# Designing a minibinder against the copper-sensing repressor CsoR

The binder covers a mostly helical surface in the C-terminal half of CsoR, a copper-sensing transcriptional repressor. Leucine, isoleucine, valine and methionine side chains lie across this surface, interspersed with charged residues. The binder has 63 residues, arranged as an acidic N-terminal loop followed by two helices.

Target sequence: MSATNPESTESPACENHTHGYGENKAKYLARMRRIEGQARGIHRMIDEDQYCIDILTQVSAVRSALENVALALLEDHIDHCVADAVEEGGEMAEEKLTEAMDAIRRMVKS

Starting binder sequence: MDDDFDDDEEDDADDPSEETLRKLLKIAMYLLGLVRGREDVDEEQIRELRELIRRLMRKIARR

Predicted structure:
Amino acid sequence: MSATNPESTESPACENHTHGYGENKAKYLARMRRIEGQARGIHRMIDEDQYCIDILTQVSAVRSALENVALALLEDHIDHCVADAVEEGGEMAEEKLTEAMDAIRRMVKS
Amino acid sequence: MDDDFDDDEEDDADDPSEETLRKLLKIAMYLLGLVRGREDVDEEQIRELRELIRRLMRKIARR
């Protein structure tokens, strides 16, 4: 751990990831590792002058994989942060609901 | 109706995949379930959330 032992820069958003931290984080990192491999595959396909349509198919696959990670993160956020804010009520609930709906709207556009 | 259907931001060429739209719909419906039974949640936000769900369903139906 030469770079950063304490990762305090991201720690106390909503739940600090204590409950599902190791399981959820490891799952997301594994998905991202796979996506990195897919991107390297696309780089190699271009370098090898492979057929453009085959490359586009792989680009589409990477795009879908990234969308799935984003969806999982959003669902996780709603389960932990939005649910708590709604239970508290008031302005916090209004703000978190608006944020969640805006996030969904943004993903519909992409 | 025509205003809801119109070309502002709907029907973009780069709409998400049907799979993504269905997952967003599932997330939006889960969010509705969180707020629908609560007296302390603004009814206008619930109405907006229902409209978002309807929009997602329309996009899925076009696929």
């Amino acid at each position: 751990m030469s770079a950063t032992n304490p990762e305090s820069t991201e720690s106390p958003a909503c739940e600090n990831h204590t409950h599902g931290y190791g399981e959820n984080k490891a799952k997301y990192l594994a998905r991202m590792r796979r996506i990195e491999g897919q991107a390297r595959g696309i780089h190699r396909m271009i370098d090898e002058d492979q057929y453009c349509i085959d490359i586009l198919t792989q680009v589409s696959a990477v795009r879908s994989a990234l969308e799935n990670v984003a969806l999982a993160l959003l669902e996780d956020h709603i389960d932990h942060c939005v649910a708590d804010a709604v239970e508290e009520g008031g302005e916090m609930a209004e703000e978190k609901l608006t944020e969640a709906m805006d996030a969904i709207r943004r993903m519909v556009k992409s | 109706m025509d205003d809801d259907f119109d070309d502002d931001e709907e029907d973009d060429a780069d709409d998400p995949s049907e799979e993504t739209l269905r997952k967003l719909l599932k997330i939006a419906m889960y969010l509705l379930g969180l707020v629908r039974g609560r007296e302390d949640v603004d009814e206008e936000q619930i109405r907006e959330l229902r409209e978002l769900i309807r929009r997602l369903m329309r996009k899925i139906a076009r696929r």

Every structure and binding verdict here comes from computation, not experiment. Each design is built on and compared with the best one so far, called the reference. In what follows, residues numbered above 63 belong to the target and the rest to the binder.

## Leu34Met and Asp42Phe

This pair of swaps is predicted to boost binding. On the binder's first helix, Leu34 touches only target Ala83, whereas methionine also reaches Val82 and Val86. On the second helix, Asp42 sits near the like-charged Glu94; phenylalanine removes that charge and meets Val86, Ala93, Glu94 and Leu97.

More nonpolar contact and less repulsion plausibly outweigh the loss of Gln45's hydrogen bonds to the target, though neither swap can be credited alone. Both are carried into the new reference.

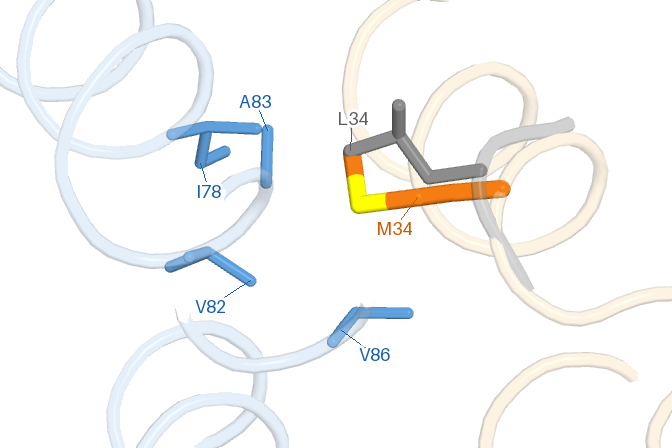
Leu34Met beside target Ile78, Val82, Ala83 and Val86, with the old side chain gray, the new one orange and target residues blue. The close-ups each come from a single predicted structure, whose polar contacts are dashed; the text goes by what most predictions agree on, which may be fewer bonds.

## Asp15Met and Glu48Asp

Computed binding holds level. Loop position 15 has no lasting target contact with either side chain. On the second helix, the shorter Asp48 still touches Met101 but gives up glutamate's salt bridge to Arg105. That bridge may matter little, or a new hydrogen bond from Arg55 to target Ser110 may compensate. The reference stays.

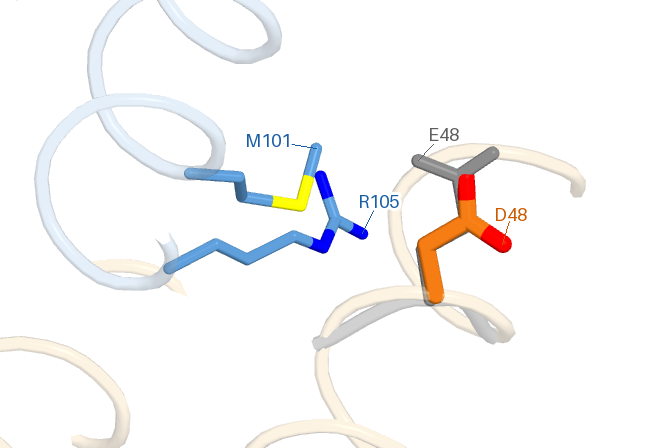
Glu48Asp with target Met101 and Arg105.

## Lys23Arg

This swap is predicted to be tolerated, without a gain. Both residues lie against target Leu71 from the first helix, but lysine's hydrogen bond to Asn68 gives way to an arginine salt bridge with Glu75. One polar interaction seems to substitute for the other, and Lys23 remains.

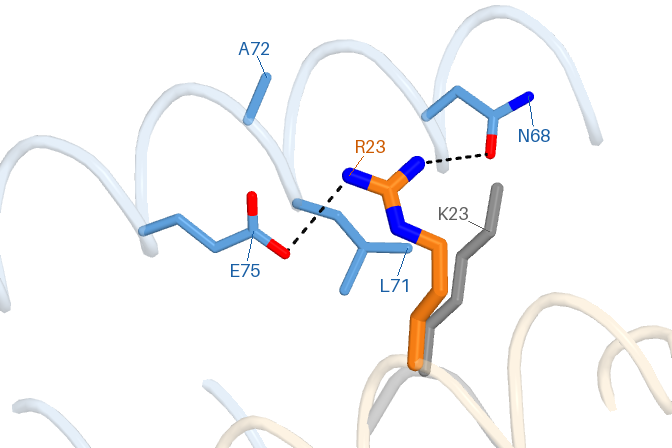
Lys23Arg among target Asn68, Leu71, Ala72 and Glu75.

## Ile27Met

The methionine design is superior by the score. Ile27, in the middle of the first helix, touches target Leu74 and Glu75. Methionine keeps both and adds Leu71 and Ile78, while the binder's Leu31 regains contact with Leu97. A longer, unbranched side chain probably follows this nonpolar surface more closely. Met27 joins Met34 and Phe42 in the reference.

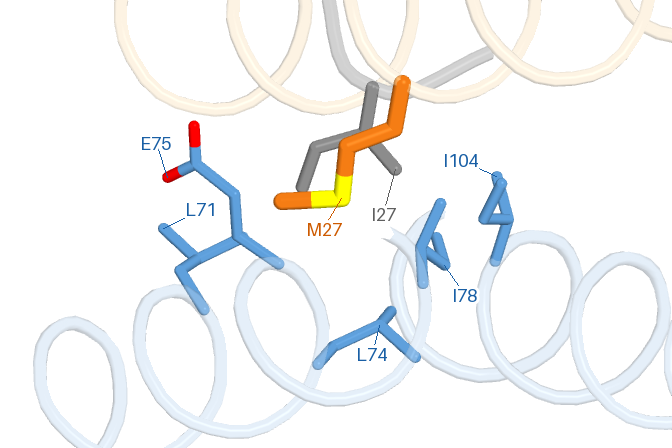
Ile27Met with target Leu71, Leu74, Glu75, Ile78 and Ile104.

## Leu49Asn and Leu56Phe

Computed binding goes down sharply with these second-helix swaps. Asn49 still touches target Met101, but with a polar amide in place of hydrocarbon. Phe56 adds Ile104 to leucine's contact with Val108. Elsewhere, Leu24 loses Val108, Leu31 loses Leu97, the Glu48 salt bridge breaks, and Arg55 approaches the like-charged Arg105. The binder may be sitting less snugly, and either swap could be responsible.

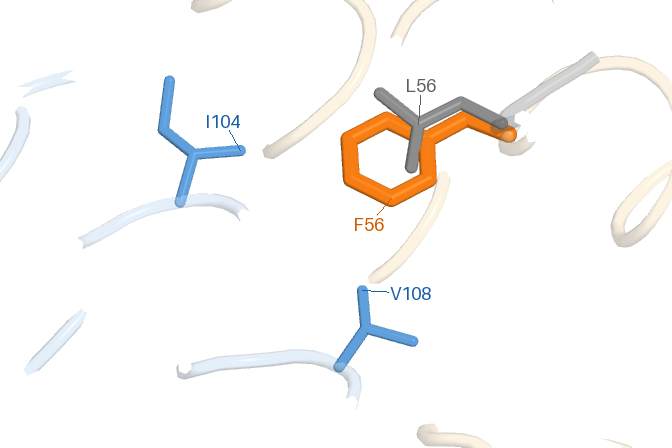
Leu56Phe next to target Ile104 and Val108.

## Pro16Arg

The design is neither superior nor inferior by the score. Like proline, arginine at this loop position touches target Val108 and Ser110, and it adds a hydrogen bond to the Ser110 backbone. At the edge of the interface, that bond may be worth little more than one to water. Pro16 is retained.

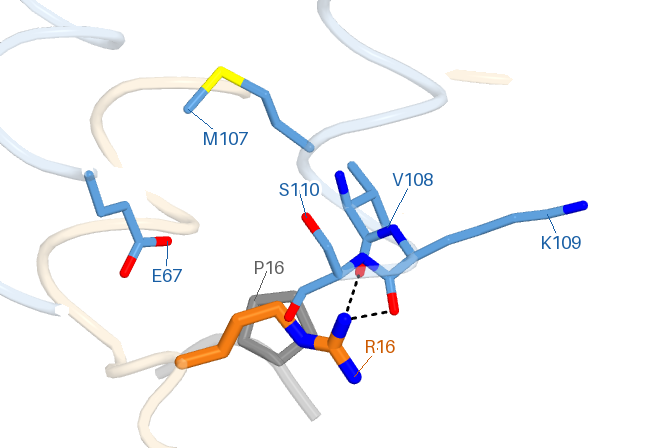
Pro16Arg near target Met107, Val108, Lys109 and Ser110.

## Asp3Asn and Gln45Ile

Together these are computed to be neutral. Position 3, in the acidic loop, stays clear of the target. On the second helix, isoleucine keeps glutamine's contacts with Glu94 and Leu97 but misses Met101, and Leu31 slips off Leu97. Extra hydrophobicity brings no evident benefit here, so the reference stands.

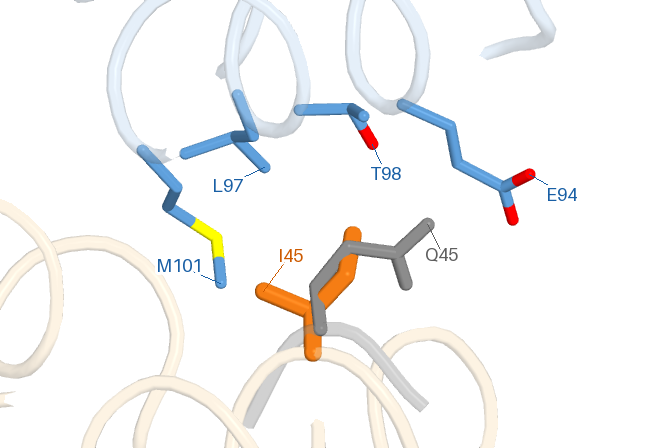
Gln45Ile with target Glu94, Leu97, Thr98 and Met101.

## Leu31Phe

This single swap is predicted to be severely damaging. Leu31 points from the first helix toward target Ile78, Leu97 and Ala100. Phenylalanine touches these as well as Val82, Met101 and Ile104, so the contacts alone do not explain the result. The rigid ring may crowd a space that leucine already fills; touching more residues need not mean fitting better.

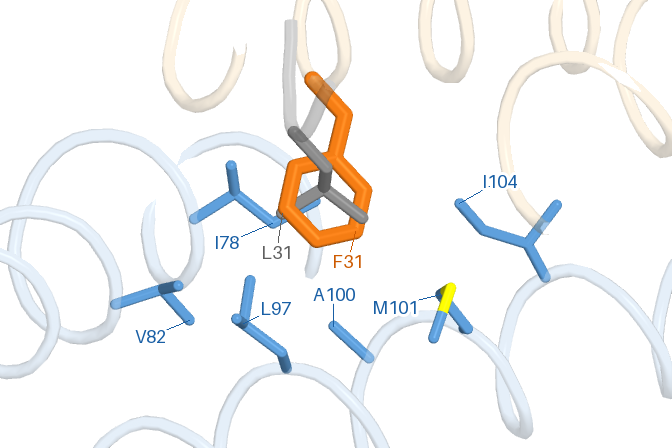
Leu31Phe surrounded by target Ile78, Val82, Leu97, Ala100, Met101 and Ile104.

## Val35Gln and Phe42Leu

The pair is computed to be highly unfavorable, and the binder can no longer be placed reliably. In the reference, Val35 lies against target Val86 and Leu97, while Phe42 covers Ala93, Glu94 and Leu97. Glutamine would bring a polar group to that nonpolar patch and leucine would cover less of it, but their effects cannot be separated.

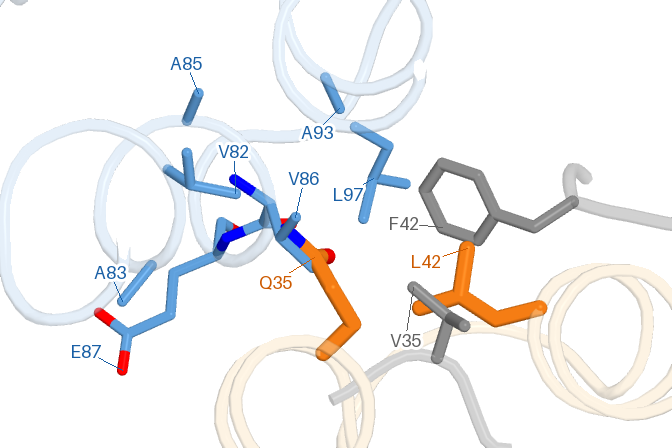
Val35Gln and Phe42Leu, laid onto the earlier design's pose, near target Val82, Val86, Ala93 and Leu97.

## Glu48Met and Leu52Phe

These swaps are predicted to diminish binding. Met48 trades the salt bridge with target Arg105 for contact with Met101. Phe52, one helical turn along, meets the same Ile104 and Arg105 as leucine, and Gln45 loses Met101. Because the Asp48 design gives up that bridge without a net cost, the added bulk is a reasonable suspect, though unproven.

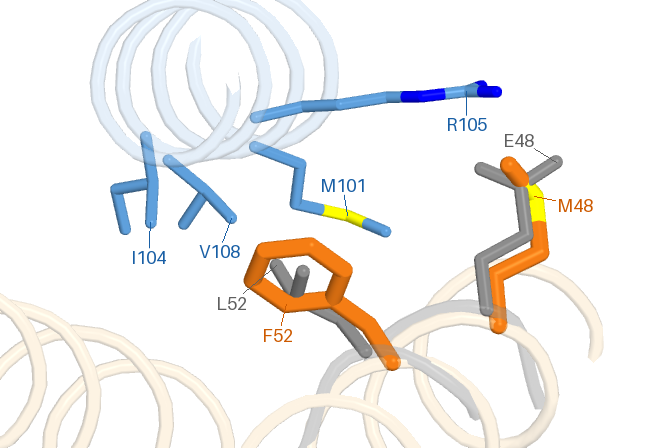
Glu48Met and Leu52Phe with target Met101, Ile104, Arg105 and Val108.

## Thr20Asn and Leu24Phe

This design is inferior by the score. Near the start of the first helix, Asn20 keeps threonine's hydrogen bond to target Glu67 and its contact with Leu71, but no longer nestles against Glu67. Phe24 meets the same residues as leucine: Leu71, Ile104, Met107 and Val108. Meanwhile Lys59 leaves Val108. The ring may add bulk to no purpose, although Asn20 could share the blame.

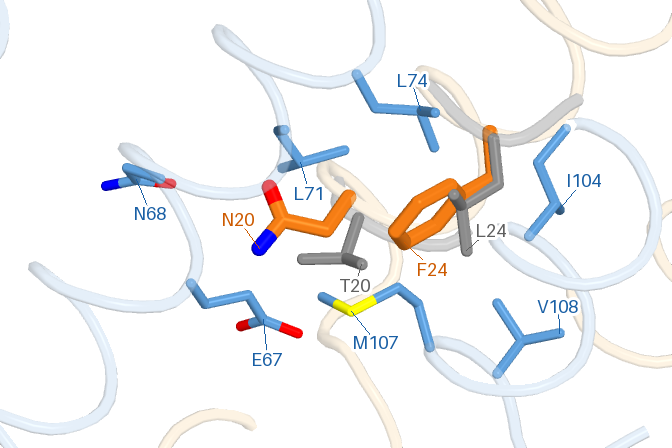
Thr20Asn and Leu24Phe with target Glu67, Leu71, Ile104, Met107 and Val108.

## Ala28Ser and Leu56Met

Both together are predicted to be tolerated, leaving the reference in place. Serine, like alanine, only grazes target Ile104 from the first helix, and Met56 preserves leucine's contact with Val108. Arg38 gains a hydrogen bond to the Val86 backbone as a few nonpolar contacts fade. Each replacement is close to the original in size, which probably limits the disturbance.

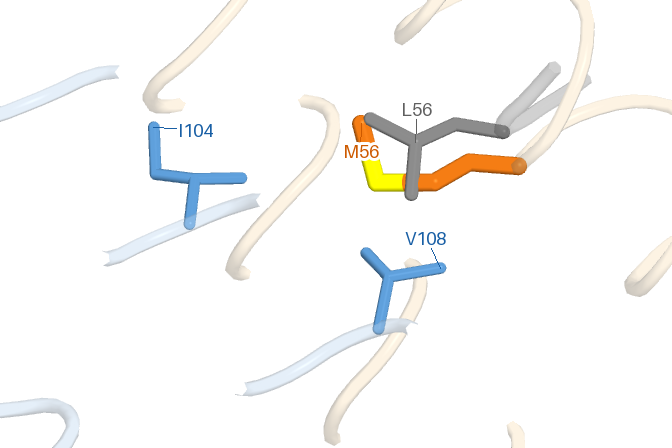
Leu56Met beside target Ile104 and Val108.

## Pro16Ile

Computed binding scarcely moves. Isoleucine keeps proline's contact with target Val108 but not Ser110, and Leu56 also drifts from Val108. With proline, arginine and isoleucine all faring alike, this loop position appears undemanding.

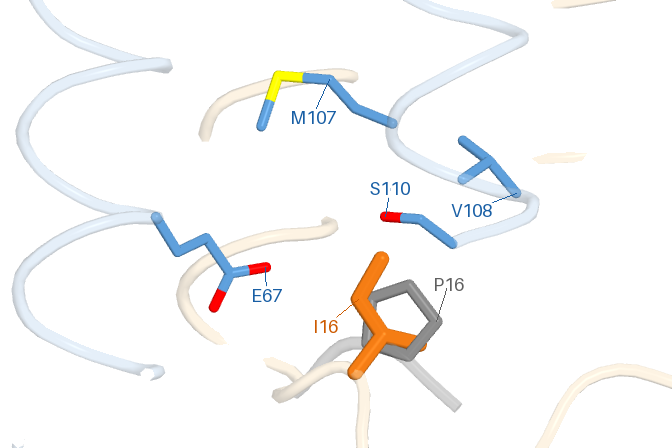
Pro16Ile near target Glu67, Met107, Val108 and Ser110.

## Leu24Lys and Leu31Ile

The combination is predicted to diminish binding greatly, and no dependable bound arrangement emerges. Lysine would put a charge where Leu24 sits among target Leu71, Ile104, Met107 and Val108, and shedding water from a charged group is costly. Isoleucine also changes the branching that faces Ile78, Leu97 and Ala100. The charge is the likelier cause, but neither swap is tested alone.

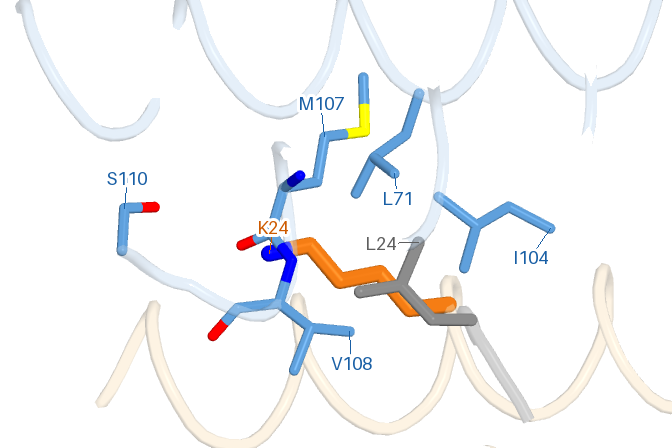
Leu24Lys among target Leu71, Ile104, Met107 and Val108.

## Leu31Met and Phe42Gln

By the score, this design matches the reference without replacing it. Met31 keeps target Ile78 and Ala100 but loses Leu97, and Gln42 retains only Glu94 of phenylalanine's partners. New hydrogen bonds, from Arg38 to the Val86 backbone and from Gln45 to the Glu94 backbone, may make up the difference. Flexible methionine seems to fit where phenylalanine does not, and a ring at position 42 is dispensable in this combination.

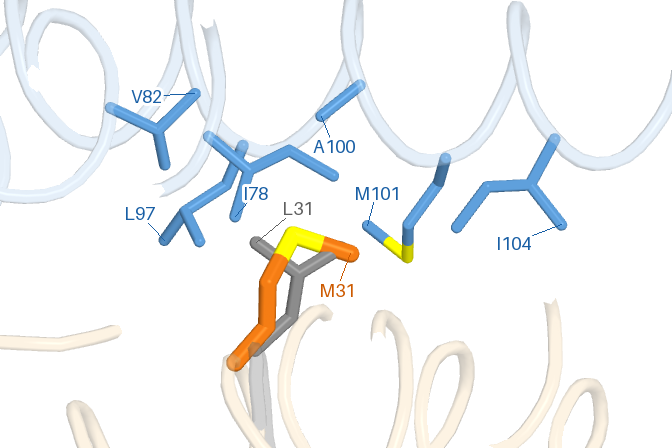
Leu31Met with target Ile78, Val82, Leu97 and Ala100.

## Lys23Thr

The swap is computed to be neither favorable nor unfavorable. Threonine touches target Leu71 just as lysine does. Taken with the arginine design, this suggests that position 23 needs neither length nor positive charge.

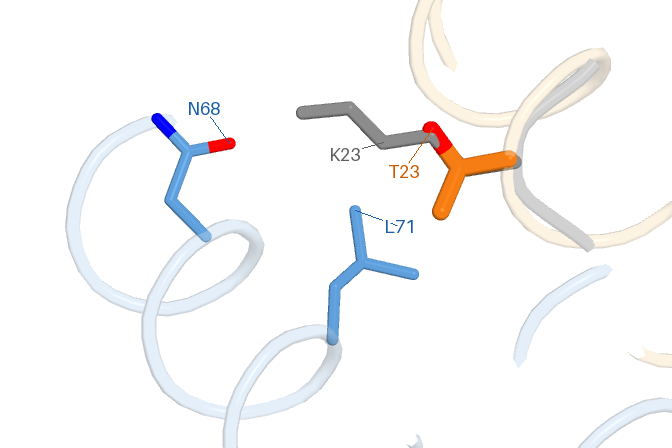
Lys23Thr beside target Asn68 and Leu71.

## Ala28Lys

Computed binding goes down steeply, and the binder's position becomes uncertain. Ala28 makes only glancing contact with target Ile104, yet it lies between Leu24 and Leu31 on the helix face turned toward the target. Since the serine design is tolerated, the likely explanation is a confined space that cannot hold a long, charged side chain.

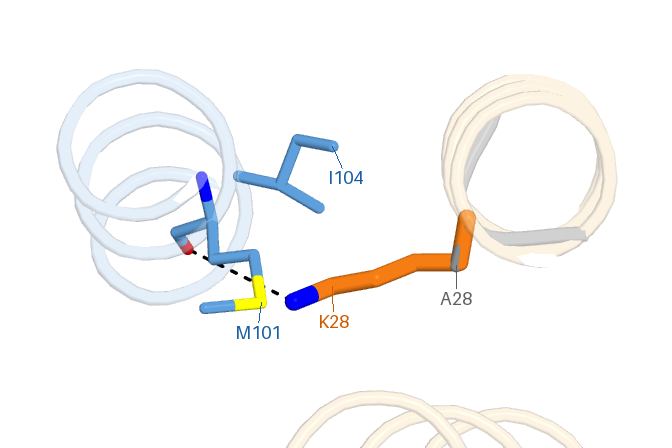
Ala28Lys near target Met101 and Ile104.

## Thr20Arg and Tyr30Gln

These first-helix swaps leave predicted binding about the same. Arg20 keeps threonine's contacts with target Glu67 and Leu71, forms a salt bridge with Glu67 in place of the hydrogen bond, and bonds to Asn68. Gln30 exchanges tyrosine's contact with Ile78 for a hydrogen bond to Asp79, while Met34 picks up Ile78. Competition from water may explain why the new polar interactions yield no net gain.

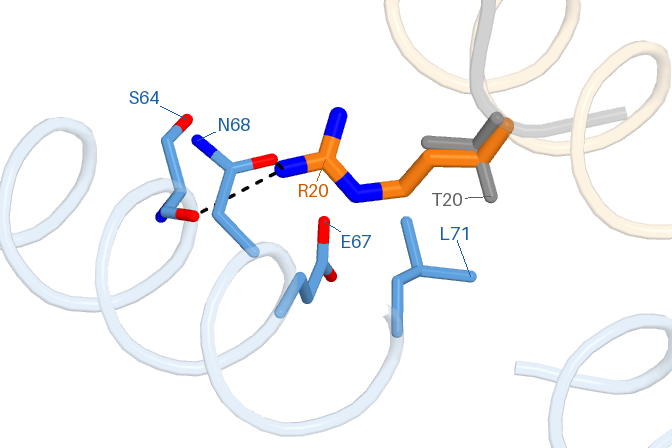
Thr20Arg with target Ser64, Glu67, Asn68 and Leu71.

## Leu31Lys and Leu52Lys

The two lysines are predicted to be very damaging, leaving no trustworthy model of the complex. Leu31 normally faces nonpolar target Ile78, Leu97 and Ala100, which offer no partner for a charge. Leu52 lies against Ile104 and Arg105, where lysine could meet repulsion. Either change could plausibly disrupt the interface.

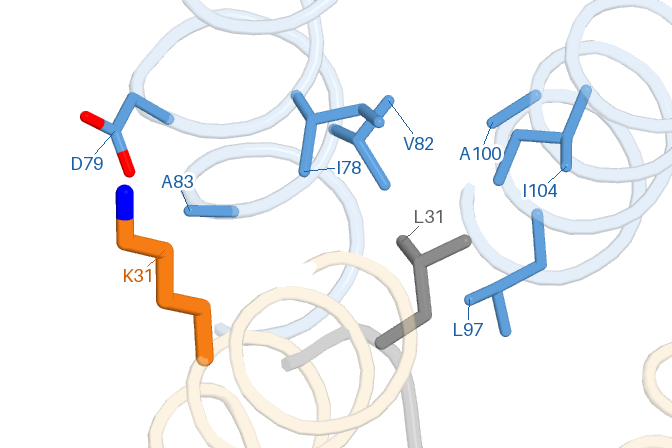
Leu31Lys, laid onto the earlier design's pose, among target Ile78, Val82, Leu97 and Ala100.

## The overall best design

The best design carries Ile27Met, Leu34Met and Asp42Phe. It is far superior to the starting binder by the score, and its interface is predicted with confidence.

Final binder sequence: MDDDFDDDEEDDADDPSEETLRKLLKMAMYLLGMVRGREDVFEEQIRELRELIRRLMRKIARR

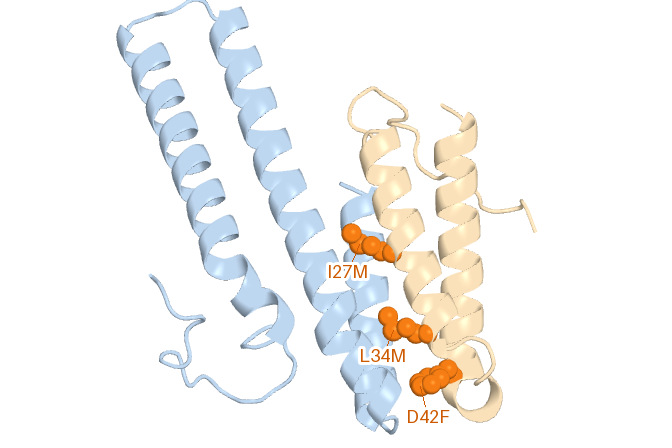
The whole final complex, with the target pale blue, the binder pale orange and the side chains that differ from the start as orange spheres.

## What CsoR wants from a binder

The predictions favor aliphatic side chains fitted to the target's nonpolar surface. On the first helix, that means Leu24 against Leu71, Ile104, Met107 and Val108; Met27 across Leu71, Leu74 and Ile78; and leucine, or perhaps methionine, at 31 against Ile78 and Ala100. Met34 and Val35 extend the cover to Val86. Met27 is the only gain traced to a single swap. Position 28 is best kept small.

On the second helix, the predictions favor keeping Leu49 and Leu52 over Met101 and Ile104, with leucine or methionine at 56 against Val108. Position 42, beside Glu94, appears to suit an uncharged residue, although the evidence on this helix comes from paired swaps.

Binder positions 16, 20, 23, 30, 45 and 48 accept some variation, and added polar bonds there bring no predicted gain. The clearest things to avoid are phenylalanine at 31 and lysine at 28. Paired designs also caution against rings at 24, 52 and 56, and against polar or charged residues at 24, 31, 35, 49 and 52.